Nanobody mutations at the interface with a Sphingobacteriaceae epimerase/dehydratase

The target is an NAD dependent epimerase/dehydratase family protein from Sphingobacteriaceae.

Target sequence: MPYRVILVGASGLIGSNLLSELIRSEAISEILLVLRRSTGISNPKVKELILNFDELNTYSSEIQGDIIYSCLGTTKSETPDPALYRKIDLEYPLNLAKFGLQNGVSQFHIISSLGADAESSNSYLKLKGELEQELKKLNIPSLHIYQPSFLIGERKENRLADKIMKPISSLIDPLLIGPLKKYRSIKAADVAKVMLNQSIKDLKGTFIYPSIQIQELA

Starting nanobody: QVQLQESGGGLVQPGGSLTLSCAASGYSISEYGMGWFRQAPGKENEGVAAIFIVGDVITYADSVKGRFTISRDNAKDTVYLRMNSLKPEDTAIYYCASFENDPNDYGGLLYWGQGTQVTVSS

Computed backbone of the complex, before any changes:
Amino acid sequence: MPYRVILVGASGLIGSNLLSELIRSEAISEILLVLRRSTGISNPKVKELILNFDELNTYSSEIQGDIIYSCLGTTKSETPDPALYRKIDLEYPLNLAKFGLQNGVSQFHIISSLGADAESSNSYLKLKGELEQELKKLNIPSLHIYQPSFLIGERKENRLADKIMKPISSLIDPLLIGPLKKYRSIKAADVAKVMLNQSIKDLKGTFIYPSIQIQELA
Amino acid sequence: QVQLQESGGGLVQPGGSLTLSCAASGYSISEYGMGWFRQAPGKENEGVAAIFIVGDVITYADSVKGRFTISRDNAKDTVYLRMNSLKPEDTAIYYCASFENDPNDYGGLLYWGQGTQVTVSS
Repeated sequence: MPYRVILVGASGLIGSNLLSELIRSEAISEILLVLRRSTGISNPKVKELILNFDELNTYSSEIQGDIIYSCLGTTKSETPDPALYRKIDLEYPLNLAKFGLQNGVSQFHIISSLGADAESSNSYLKLKGELEQELKKLNIPSLHIYQPSFLIGERKENRLADKIMKPISSLIDPLLIGPLKKYRSIKAADVAKVMLNQSIKDLKGTFIYPSIQIQELA
Repeated sequence: QVQLQESGGGLVQPGGSLTLSCAASGYSISEYGMGWFRQAPGKENEGVAAIFIVGDVITYADSVKGRFTISRDNAKDTVYLRMNSLKPEDTAIYYCASFENDPNDYGGLLYWGQGTQVTVSS
């Protein structure tokens, strides 16, 4: 039973790994990429919808399929304005979920964070906690919330080019022992793999996956 | 542009103390994980101490527990490493780093400084 899926955030660390998994999967028949800019990818399964996310409501009828994967997000370095940061990390994914639900989408998969908490004093963790709360209010038939710790993966940007340093996992993870192992880094490829695998099980309800559970299911 | 600048290194006798400072510019450190790393002559880099944004967890390498204290002053965007009871094996270049924990970002990426030399010898 092949699924028609929608992916936002395909250029990010998790999203690019997930796109590769989706292309290779026989469970997936069509992939709609919702993007600001074309990827240039040529694949029979892949269609691109290029838009400004502030105008998402004018494209609401095009948000159709069985499953939405939201890997959409930004960084404080790329988006220092808190209001715009909130739009990208919370408002756009939430609106995508609402429009998809109106069009018969039954599954929604979202990247949150380990420690997401709407009561947090940390603005990033608070925002992720608020996103989780708002999504739970939508009565989505199948809601999957992934809470990874630090991600590991290849990036094409050369932010690390000025120093000879080991990856964050080799420097930080050895400090995280005993009960702190739950904070250890996780591979972006493993998060993506679990997102696909959980989606094809056709589970109903709300599921929250802390980082260590993602690693167990990978 | 994000910049980290370490200071406070130097030559100290065994049993002595130093406090390293790391001043950040171009961003607020309160929203990031911050850590200290070191590279001794002929050795691999190793983590020394870190402050995580998740749960406000502070952790130390076993070799420095009880002797080193990491702290931060968010108002000054500065991270400190207070090093007491220094040993010759603490001789290294010490680097400050910040790391992001946004899943759609450069997760695992470090912004780090030029390093500051600490030498412990008589």

All structures and binding outcomes here come from computation, not from experiments.

1. What does N101D + Y111S do in the binder's CDR3 loop? N101 rests on target F150 and hydrogen-bonds through its backbone to target Y124, while Y111 grazes target S77. Result: The pair is predicted to diminish binding, so the starting design remains the current lead. No reliable bound arrangement emerges, leaving no contacts to explain the loss.

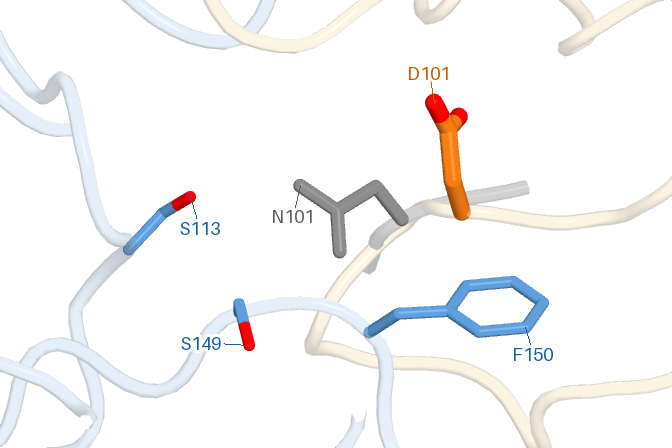
N101D near target S113, S149 and F150, with the old side chain gray, the new one orange and target residues blue. In every panel, a dashed line is a polar contact in that particular model; the description keeps to bonds found in a majority of the models.

2. How does E100Y fare in CDR3? E100 only brushes target T75, S77 and F150. Result: It is predicted to boost binding and becomes the current lead. Y100 forms a backbone-to-backbone hydrogen bond with target L151, and contacts shift elsewhere. That bond needs no ring, so the benefit may come from removing a charge beside nonpolar residues.

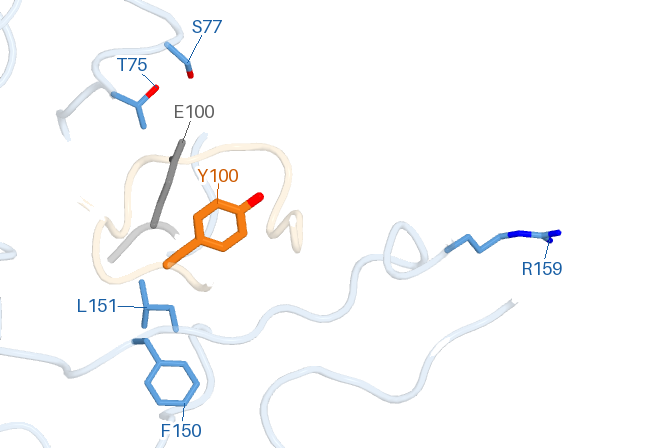
E100Y with target T75, S77, F150 and L151.

3. What follows from D105V + G107F in CDR3? D105 lies against target T75, and G107 just reaches target R155. Result: This step is predicted to diminish binding and is dropped. Both new residues skim target L13, V105 also skims target E78, and binder W112 leaves target L160. The added hydrophobic bulk apparently finds little to settle against.

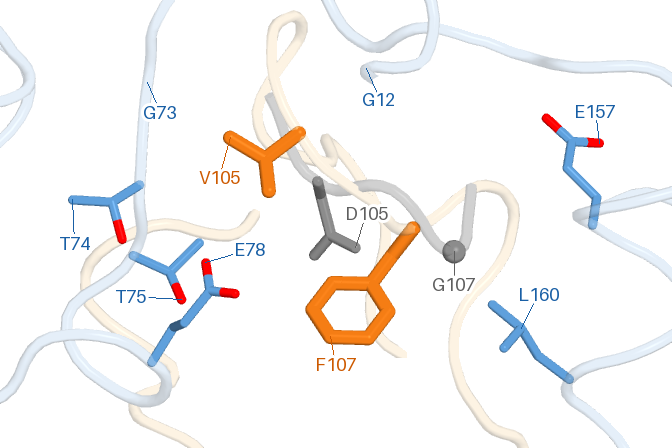
D105V + G107F with target G12, T75, E78 and L160.

4. What about P103S + Y106R, also in CDR3? P103 contacts target I14, I111 and L151, and Y106 sits on target G12. Result: Together they are predicted to boost binding, and both carry forward. S103 retains target I111, while R106 lightly touches target S11, G12, L13 and E78. A more flexible loop or a positive charge near that glutamate could help, but the two effects are not separated.

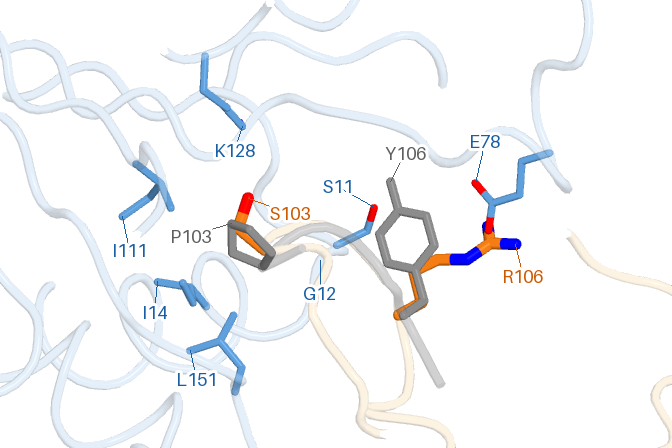
P103S + Y106R with target G12, I14, E78, I111 and L151.

5. Does Y100P + N104I alter binding? Y100 now leans on target L13 and L151. N104 contacts target L72 and G73 and hydrogen-bonds to the target backbone at C71 and L72. Result: Predicted binding is about the same, so the current lead stays. P100 meets target R155, I104 meets target T75, and binder D102 gains a hydrogen bond to target S113. New contacts may offset those lost.

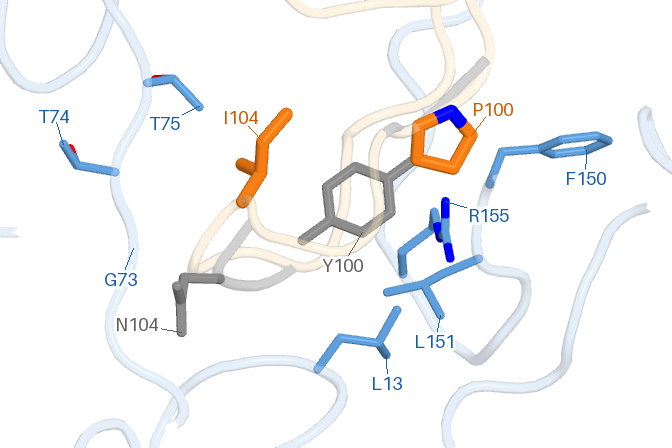
Y100P + N104I with target L13, G73, T75, L151 and R155.

6. What does G107F do alone? In the current lead, G107 grazes target K156. Result: The mutation is predicted to diminish binding and is set aside. F107 scarcely reaches target E78 and R155, while binder framework residues E44, N45 and W112 lose packing against target K166, L171 and L160, respectively. Glycine's small size or backbone freedom probably suits this loop, which would also fit step 3.

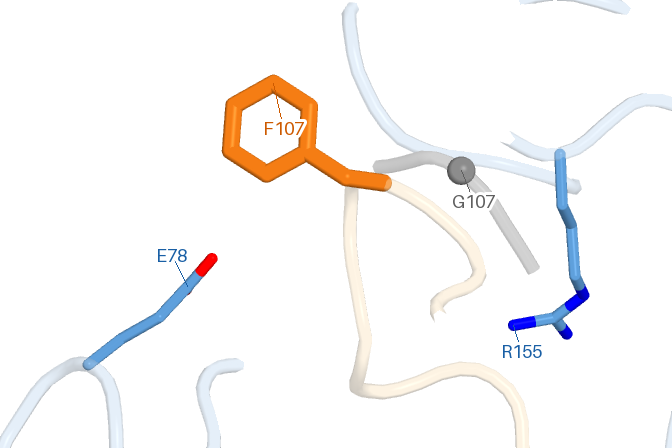
G107F with target E78 and R155.

7. How does CDR3 respond to D102S + L110T? D102 rests against target Y124, and L110 against target I168. Result: The pair is predicted to boost binding and joins the current lead. Both contacts persist, and S102 adds a hydrogen bond to target Y124, although binder W112 loses target L160. A neutral hydroxyl may suit the tyrosine better than a carboxylate does, but neither mutation is tested alone.

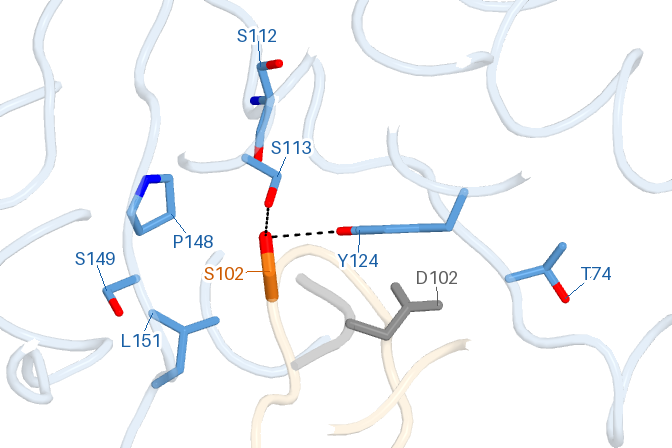
D102S with target S113, Y124 and P148.

8. What comes of D105K + Y111W? These CDR3 residues make only glancing contact, D105 with target L13 and Y111 with target N158. Result: Little changes in predicted binding, and neither is kept. K105 lies against target T75 and forms a salt bridge with target E78, while W111 brushes target E157. Packing lost at target K156 and K166 may cancel any gain.

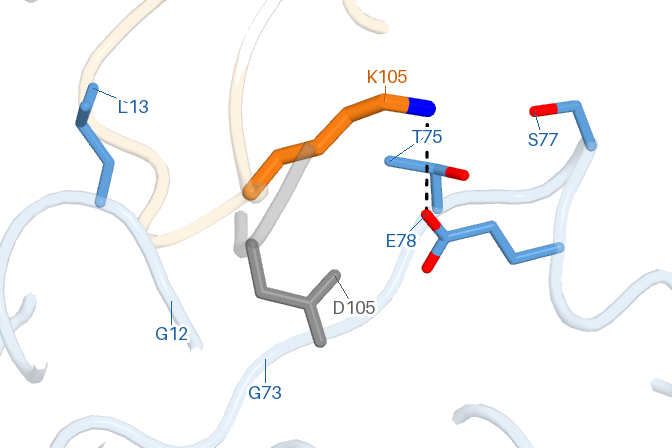
D105K with target L13, T75 and E78.

9. What happens with F52E in CDR2? F52 sits among target F150, L176 and Y183. Result: It is predicted to diminish binding sharply and is rejected. E52 keeps only target Y183, and binder V54 loses target G115 and Y183. The likely cause is that a charged group is costly to bury and cannot replace a ring in this hydrophobic patch.

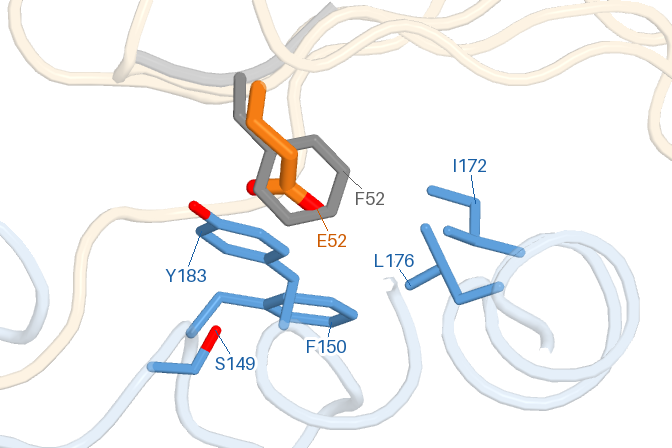
F52E with target F150, I172, L176 and Y183.

10. Where does I58L + T110P take the design? I58 in CDR2 skims target L180, and T110 contacts target I168. Result: Binding is predicted to hold roughly steady, and the current lead stands. Both contacts survive, though binder L109 leaves target K156 and binder R106 nears the like-charged target R36. Position 110 seems tolerant, since leucine, threonine and proline all reach the same partner.

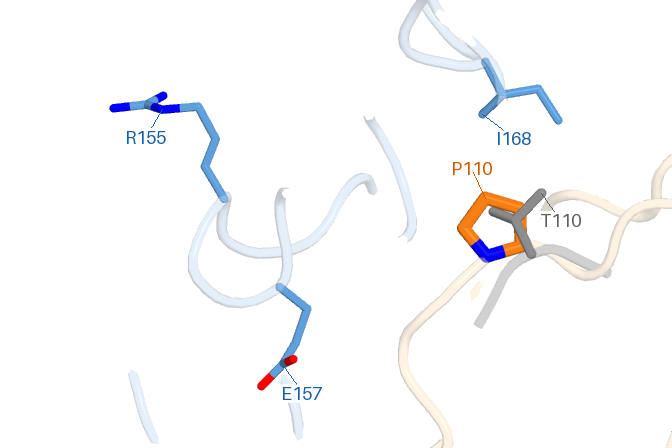
T110P with target R155, E157 and I168.

11. What is the effect of T59L in CDR2? T59 nestles against target L175 and L176 and hydrogen-bonds to the backbone of the former. Result: Leucine is predicted to diminish binding, so threonine stays. L59 touches both target leucines but lacks the hydrogen bond, suggesting that the hydroxyl matters even in these greasy surroundings.

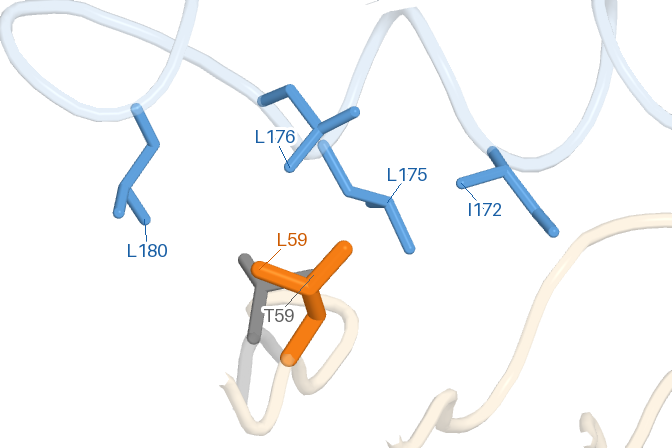
T59L with target I172, L175, L176 and L180.

12. How does Y32W + I53V compare? Y32 in CDR1 just reaches target T75, while I53 in CDR2 presses on target Y124 and L125. Result: This combination is predicted to diminish binding and is discarded. W32 has no stable target contact, V53 keeps only target L125, and binder S28 and E31 lose packing against target K76 and T75. Either a shorter side chain at 53 or a disturbed CDR1 could be responsible.

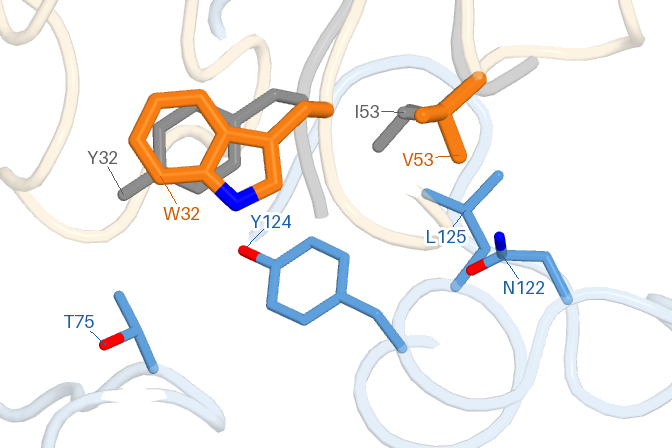
Y32W + I53V with target T75, N122, Y124 and L125.

13. What does removing a hydroxyl through Y100F do? In the current lead's model, Y100 only brushes target F150. Result: Predicted binding is essentially unchanged, and tyrosine is retained. F100 makes a backbone-to-backbone hydrogen bond with target L151, while binder W112 loses its bond to target N158. The hydroxyl appears dispensable.

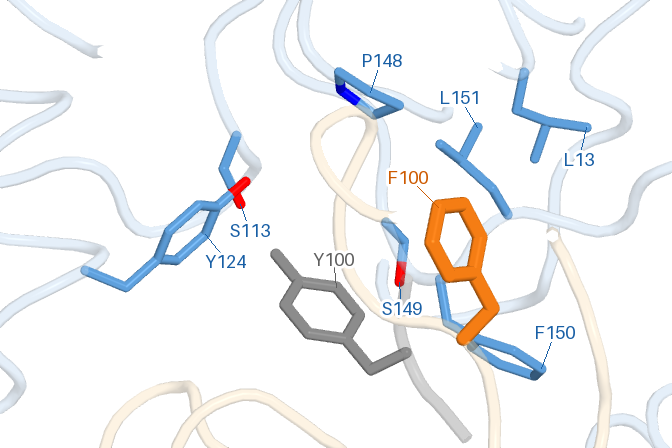
Y100F with target L13, Y124, F150 and L151.

14. What if the mutations are I58L + Y111W? I58 lightly touches target L180, as Y111 does target N158. Result: The pair leaves predicted binding about level and is not adopted. L58 still grazes target L180, and W111 grazes target E157 and N158. Both positions seem too peripheral for these conservative swaps to matter.

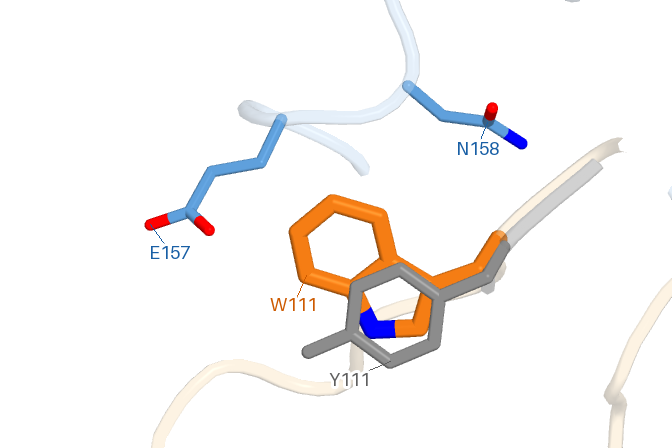
Y111W with target E157 and N158.

15. How do the added negative charges of S28D + L109E fare? S28 in CDR1 contacts target K76, and L109 in CDR3 contacts target K156. Result: No clear shift in binding is predicted, so the current lead remains. D28 adds a salt bridge to target K76, whereas E109 gives up its lysine contact and merely skims target R155. Gain and loss may balance.

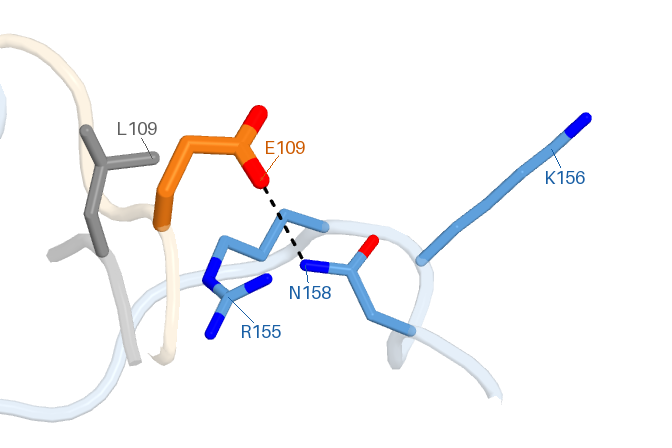
L109E with target R155, K156 and N158.

16. What does R106M change? R106 lies against target E78 and forms a salt bridge with it. Result: Binding is predicted to stay much the same, and arginine is kept. M106 instead rests on target S11 and hydrogen-bonds through its backbone to target R155, so the salt bridge appears replaceable.

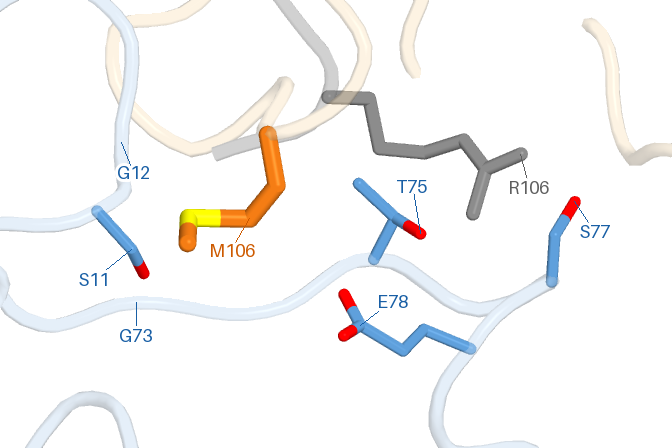
R106M with target S11, G12 and E78.

The best design is the one from step 7, carrying E100Y + D102S + P103S + Y106R + L110T. Together these mutations are predicted to boost binding greatly over the start, and the interface is modelled with confidence.

Final nanobody: QVQLQESGGGLVQPGGSLTLSCAASGYSISEYGMGWFRQAPGKENEGVAAIFIVGDVITYADSVKGRFTISRDNAKDTVYLRMNSLKPEDTAIYYCASFYNSSNDRGGLTYWGQGTQVTVSS

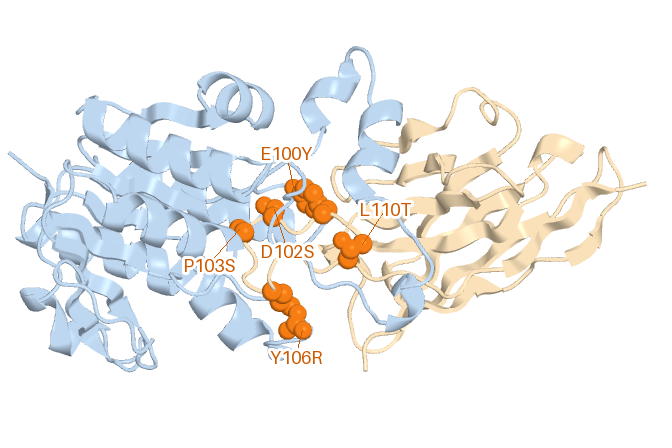
The whole final complex, with the target pale blue, the binder pale orange and side chains that differ from the start as orange spheres.

The predictions favor a binder that covers the target's hydrophobic surface at F150, I168, L171, I172, L176 and Y183 with aromatic side chains. Binder F37, F52, F99 and W112 do this, though only F52 is probed by mutation. Nearby, they favor threonine at binder position 59, which bonds to the backbone of target L175, and possibly isoleucine at 53, which spans target Y124 and L125.

In CDR3, the predictions favor an uncharged residue such as tyrosine or phenylalanine at 100, and glycine at 107. Serines at 102 and 103 both hydrogen-bond to target Y124 in the final model, though each arrives with a second mutation. Binder positions 58, 106 and 110 tolerate some variety, and extra salt bridges to target K76 or E78 bring no net predicted gain in the pairs tried. The changes to avoid are a negative charge at 52, loss of the hydroxyl at 59 and a bulky ring at 107, along with the pairs N101D + Y111S and Y32W + I53V.